Mutating a minibinder against the anti-sigma factor antagonist SpoIIAA

The surface this binder covers has an acidic loop with a tryptophan at one end and a mostly hydrophobic patch of loop and helix residues at the other. It belongs to the anti-sigma B factor antagonist/stage II sporulation protein AA (anti-sigma F factor antagonist) of Kitasatospora sp. SolWspMP-SS2h. All structures and binding effects described here are computer predictions, not laboratory measurements.

Target sequence: MEVVHPPRELDWECGEDFAADLAAASLRGAVVVVDLSRTEFADSSALESLLVAHRRQQERGGRLVLAGPLRPVLRRLFHTAGTMEHFVFADDLAGALERVRAAG

Starting minibinder, 92 residues: MIEEVRRLLEELRRRNPRAYRSLVRTAREAYRALRRGEINEYQAVKAIGEEIASLGKKYRSVKRVLRAVNRAISLAFYAGRFEEMLREVFGS

In silico complex, binder last:
């Protein structure tokens, strides 16, 4: 299991670093957890990076888990983009760890 | 928030008219496509965001202003006021 901690503001300016972190985590493990608890703003580029990472983990037989608590703006982004059903969510990082271990 | 988008766009126009014109063109095209039902609101905000990112890489001196514009537009989108903002700021 690999954990990625995005910054407070996750937009196109930090997008290359974020995408690289996700890709590196994918190489190290089948399960990648993105801890969004400190992220206060995200734009469409952040969502696109998460969708790419989600697809990559699926293709490798792994999983991407998004750990909250999610700020309302993040919930809104996922909802308005129609992507809530694409992702696996956990209430917090501890819950993400439990979810990963329960699945096996 | 609509007024903040206007203020930031005026700052962009003063500092880099080419970046301003390119962003306005893209936003107007996205608004027209949205009005025609060719794209939805997420597709429109994504198209505008991609143009902002492209302009920020090309015109580094106004990267900070472009980042602020992106944030203001994104916040209008999350507030459910995106189409209103597009109409008021970029409408014909």
């Amino acid at each position: 299991m690999e954990v990625v901690h995005p910054p407070r503001e996750l937009d196109w300016e930090c997008g290359e670093d974020f995408a690289a972190d996700l890709a590196a985590a994918s190489l190290r493990g089948a399960v990648v957890v993105v801890d969004l608890s400190r992220t206060e703003f995200a734009d469409s580029s952040a969502l696109e990076s998460l969708l790419v990472a989600h697809r990559r983990q699926q293709e490798r037989g792994g999983r991407l888990v998004l750990a909250g608590p999610l700020r309302p703006v993040l919930r809104r982004l996922f909802h308005t983009a129609g992507t809530m059903e694409h992702f696996v969510f956990a209430d917090d990082l501890a819950g993400a760890l439990e979810r990963v271990r329960a699945a096996g | 928030m609509i007024e903040e988008v206007r203020r930031l766009l005026e700052e962009l126009r003063r500092r880099n008219p080419r970046a301003y014109r390119s962003l306005v063109r893209t936003a107007r095209e996205a608004y027209r496509a949205l009005r025609r039902g060719e794209i939805n609101e997420y597709q429109a905000v994504k198209a505008i965001g991609e143009e902002i990112a492209s302009l920020g890489k090309k015109y580094r001196s106004v990267k900070r202003v472009l980042r602020a514009v992106n944030r203001a537009i994104s916040l209008a989108f999350y507030a459910g006021r995106f189409e209103e903002m597009l109409r008021e700021v970029f409408g014909s």

The binder meets this surface with its third and fourth helices. Its K57, K63, R67 and R71 pair with the acidic residues around target W12, while its S74, L75 and Y78 gather on target F41. Binder Y42 and K46 face the helix carrying target E48. Each step mutates the current lead, meaning the best design so far, which at first is the starting sequence.

1. What happens when the binder takes K46R, K63V and N70I together? The trio is expected to reduce affinity sharply. In the lead, K46 rests against target E48, K63 lies on target W12 and forms a salt bridge with E13, and N70 hydrogen-bonds to target D43. Valine and isoleucine cannot supply those polar interactions, which may explain the loss. The variant has no reliable bound structure, however, and no single mutation can be blamed.

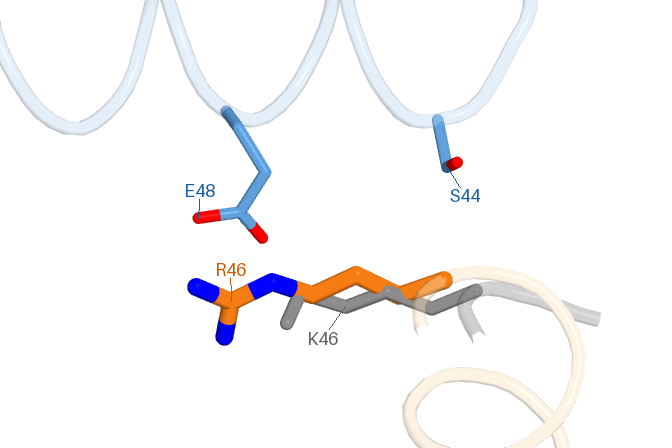
K46R near target S44 and E48, with the old side chain in gray, the new one in orange and target residues in blue. Only one of the repeated predictions is pictured each time, with dashes for its possible hydrogen bonds; the discussion ignores those that don't recur across predictions.

2. How does the binder respond to K57Q? Predicted affinity stays about the same, so the lead keeps its lysine. K57, in helix 3, forms a salt bridge with target E16, whereas neutral glutamine only grazes that residue. This charge pair seems to contribute little in the starting design.

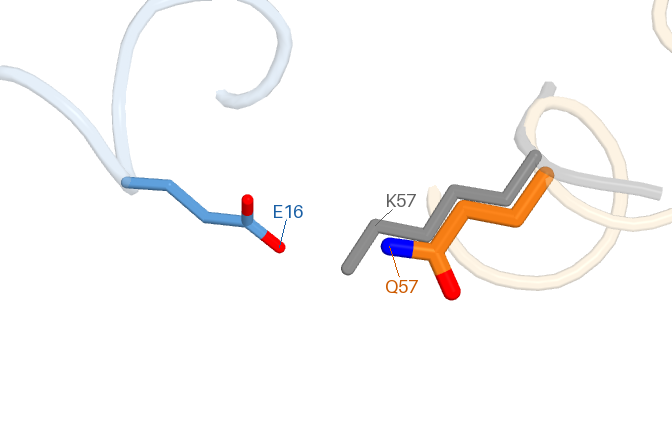
K57Q beside target E16.

3. What does G80D do in the loop after helix 4? It is expected to leave affinity essentially unchanged and is not kept. Glycine and aspartate both just brush target R76, so the added negative charge yields no salt bridge. Binder R67 picks up contact with target W12, to no evident benefit.

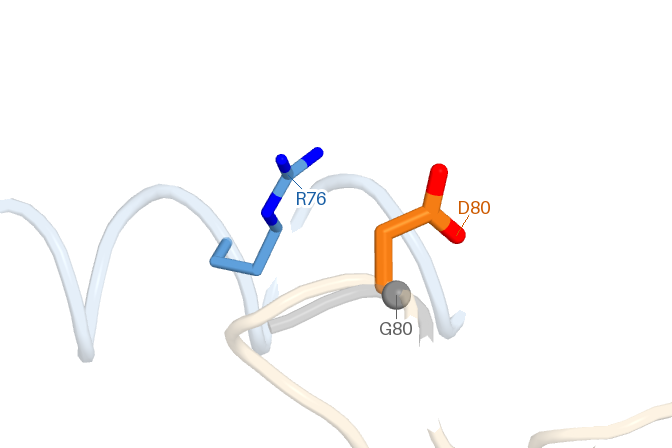
G80D beside target R76.

4. What if R67F puts an aromatic ring on helix 4? This mutation is expected to reduce affinity, and the lead stands. Binder R67 lies against target D11 and E13 and forms salt bridges with them. The variant cannot be placed on the target with confidence, but a likely cause is that phenylalanine offers these carboxylates neither charge nor hydrogen bonds.

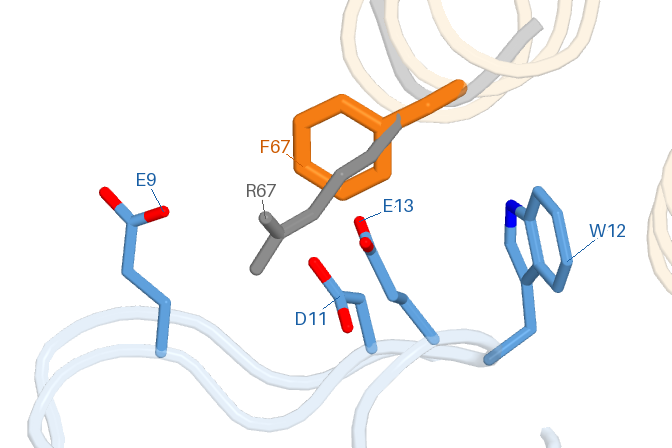
R67F with target E9, D11, W12 and E13.

5. How do G56K, R67M and F77I fare as a set? They are expected to reduce affinity greatly and are discarded. In the lead, G56 skims target W12, R67 pairs with target D11 and E13, and F77 leans on target T80. Methionine removes the charge at 67, and lysine might crowd the tryptophan, but the variant's binding mode is too uncertain to confirm either idea.

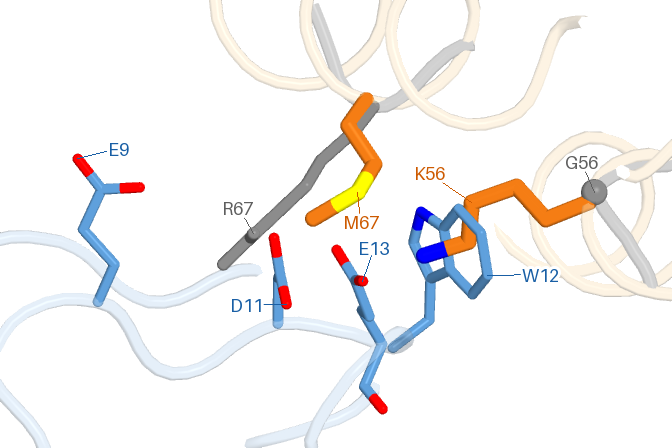
R67M and G56K, laid onto the earlier design's pose, with target E9, D11, W12 and E13.

6. What comes of L66F in helix 4? It is expected to enhance affinity, and this variant becomes the current lead. Leucine has no consistent contact with the target, while phenylalanine just reaches target W12, and neighboring binder R67 now settles against that tryptophan too. With so light a direct touch, the larger ring may act by firming up the binder's local packing.

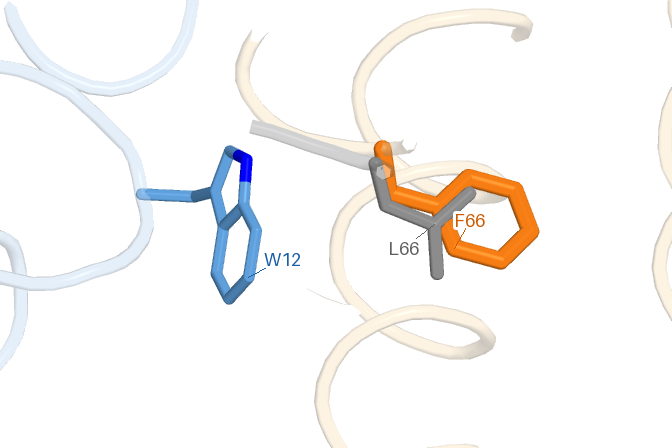
L66F beside target W12.

7. Does reversing a charge in helix 2 with R25E matter? No real change in affinity is expected, and R25 stays. Neither arginine nor glutamate makes lasting contact with the target from here, which probably explains why such different side chains are interchangeable.

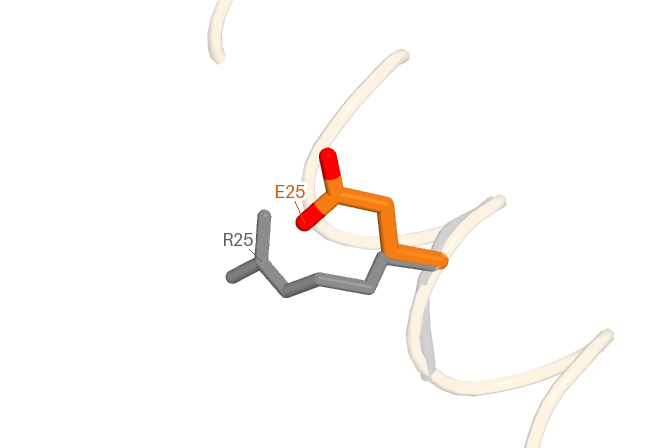
R25E, with no target residue near enough to draw.

8. What is the effect of trimming a binder loop residue with R81G? Affinity is predicted to hold steady, so the lead is unchanged. The arginine does not consistently engage the target, and neither does glycine. A positive charge without a partner appears to be dispensable here.

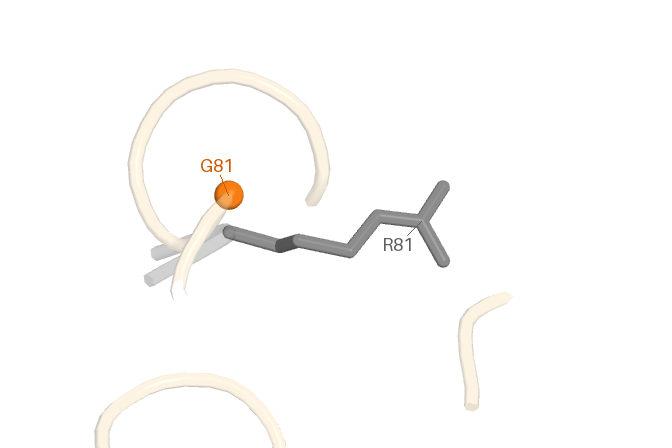
R81G, with no target residue close enough to show.

9. And what about Q43E in helix 3? Expected affinity is about level with the lead's, and the mutation is left behind. Although it is next in sequence to binder Y42, position 43 holds no stable target contact as either glutamine or glutamate. Belonging to an interface helix does not make a residue part of the interface.

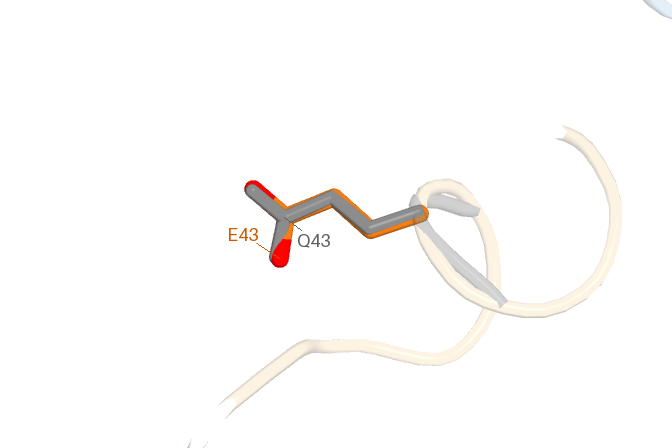
Q43E, with no target residue within drawing range.

10. What follows when K63D swaps a charge on helix 4? The swap is expected to reduce affinity, so K63 remains. Lysine lies along target W12 and E13 and forms a salt bridge with the latter. Aspartate keeps only a faint touch on W12, and binder N70 loses its own packing on that ring. A short acidic side chain probably both covers less of the tryptophan and repels the glutamate.

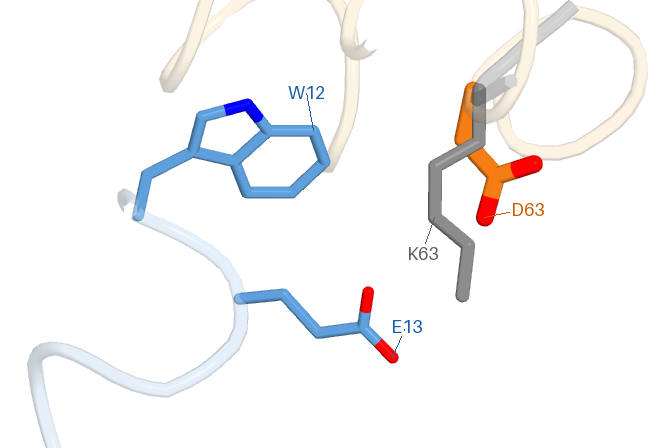
K63D with target W12 and E13.

11. Where do Y42K, R67T and F77L take the design? Together they are expected to reduce affinity severely, and the lead is retained. Binder Y42 normally nestles against target S44, L47 and A81 and hydrogen-bonds to E48. Binder R67 engages target D11, W12 and E13, and F77 meets target T80. No dependable complex emerges for the variant. Losing R67 is a plausible contributor given step 4, but the effects cannot be separated.

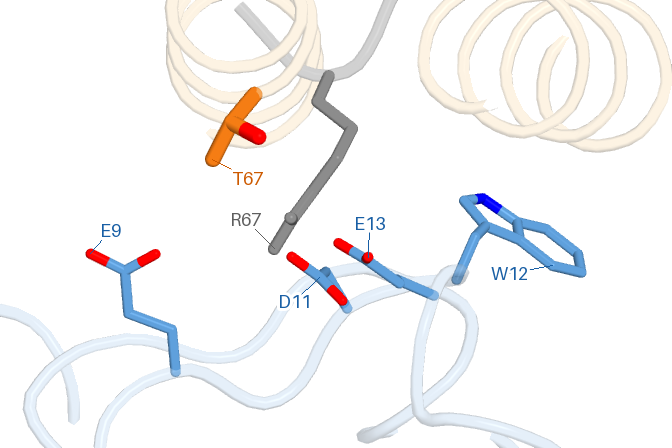
R67T with target E9, D11, W12 and E13.

12. How does K57V compare with the lead? Valine is expected to reduce affinity and is not adopted. By now binder K57 rests on target W12 as well as pairing with E16, and valine manages only a glancing contact with W12. Since glutamine gives up the salt bridge harmlessly in step 2, albeit in an earlier lead, the cost may lie in valine's short reach or its weaker preference for helices.

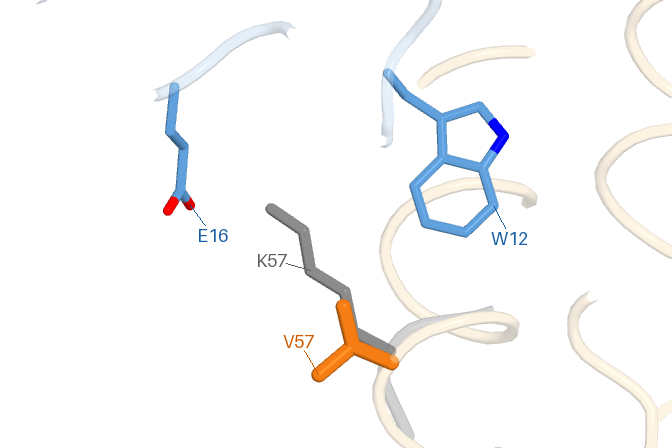
K57V with target W12 and E16.

13. What does V45L do to helix 3? The mutation is expected to enhance affinity, and it joins L66F in the current lead. Leucine, like valine, only brushes target S44, but adjacent binder K46 gains a salt bridge with target E48. The benefit may be indirect, with leucine favoring the helix or nudging its neighbor into position.

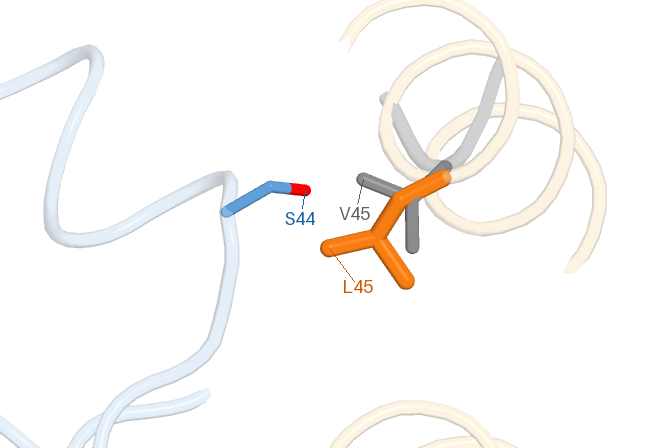
V45L beside target S44.

14. What happens with Y78L, near the end of helix 4? It is expected to reduce affinity, so the tyrosine stays. Binder Y78 fits among target F41, V73, R76 and L77, hydrogen-bonds to the backbone of target A42, and uses its own backbone to bond with R76. Leucine retains just the packing on R76 and L77. The site seems to reward both the ring's reach and its polar tip.

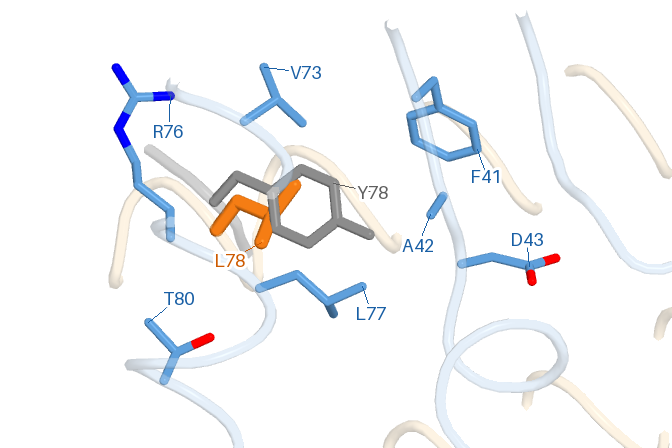
Y78L among target F41, A42, V73, R76 and L77.

15. What is the combined effect of L45Q, F66W and L75A? The set is expected to reduce affinity by a wide margin and is dropped. Binder positions 45 and 66 keep their light touches on target S44 and W12, but alanine at 75 no longer reaches target F41. Elsewhere, binder Y42 loses its hydrogen bond to target E48, N70 leaves target W12, and R67 trades its salt bridge with target E13 for one with E9. The disturbance spans the interface and cannot be assigned to one mutation.

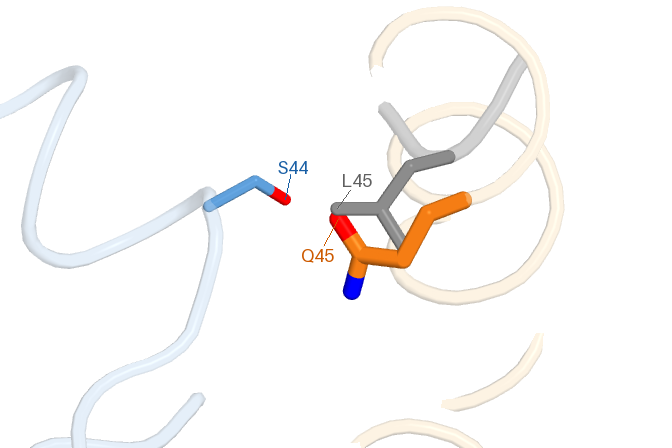
L45Q beside target S44.

16. What if F66R places a positive charge near the target's acidic loop? This is expected to reduce affinity steeply, and F66 is kept. Where phenylalanine merely grazes target W12, arginine presses against it and forms a salt bridge with E13. Yet binder K63 loses its packing on both residues, and binder R67 loses its salt bridge to E13. The newcomer appears to compete with its neighbors for the same partners.

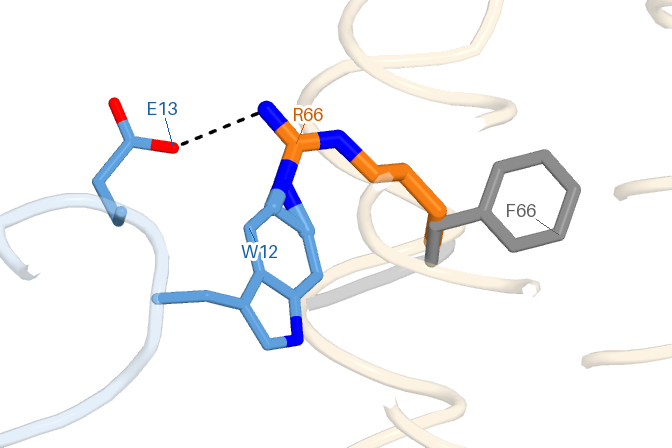
F66R with target W12 and E13.

17. How does the binder fare with A76V, F77L and R81G? The combination is expected to enhance affinity, and all three enter the lead. Positions 76 and 81 have no persistent target contact before or after, and leucine at 77 touches target T80 more lightly than phenylalanine does. Meanwhile, binder L75 gains packing on target V73, suggesting that the end of helix 4 sits more snugly. R81G alone is neutral in step 8, but the source of the gain is not isolated.

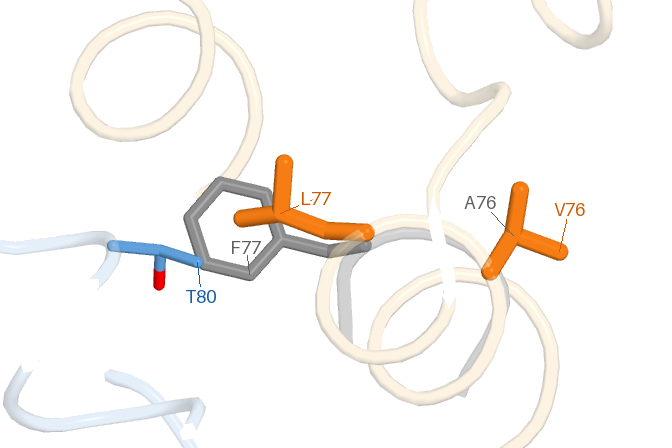
F77L and A76V with target T80.

The best design overall carries V45L, L66F, A76V, F77L and R81G. Its predicted affinity is far better than that of the starting binder, and its interface is modelled with confidence.

Final sequence: MIEEVRRLLEELRRRNPRAYRSLVRTAREAYRALRRGEINEYQALKAIGEEIASLGKKYRSVKRVFRAVNRAISLVLYAGGFEEMLREVFGS

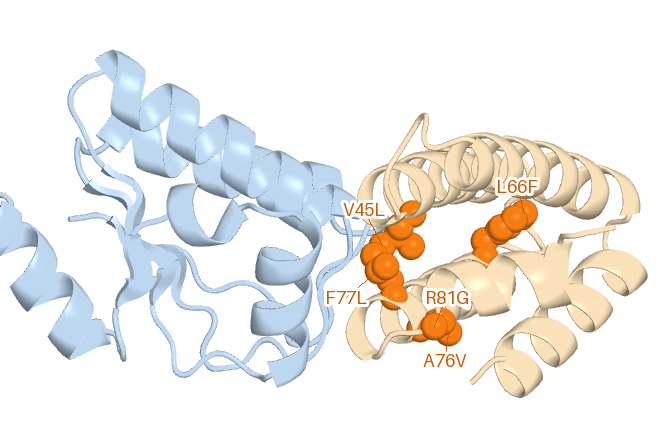
The whole final complex, with the target in pale blue, the binder in pale orange and side chains that differ from the start as orange spheres.

Opposite the target's acidic loop, the predictions favor long, positively charged side chains that can also lie against target W12. Binder K63 and R67 have the most direct support, while R71 pairs with target E9 but is untested. Position 57 appears to need a long, helix-friendly side chain more than a charge. At 66, phenylalanine is preferred over both leucine and arginine.

On the hydrophobic patch, the predictions favor tyrosine at binder position 78, with L75 alongside it on target F41 and V73. Binder Y42 and K46 engage target E48, and N70 bonds to target D43, although these three and L75 are only ever mutated in groups. Leucine is favored over valine at 45, and V76, L77 and G81 are favored as a set.

The changes to avoid, by these predictions, are an acid at binder position 63, loss of the arginine at 67, valine at 57, leucine in place of the ring at 78, and an extra arginine at 66, whose new salt bridge comes at the expense of existing contacts.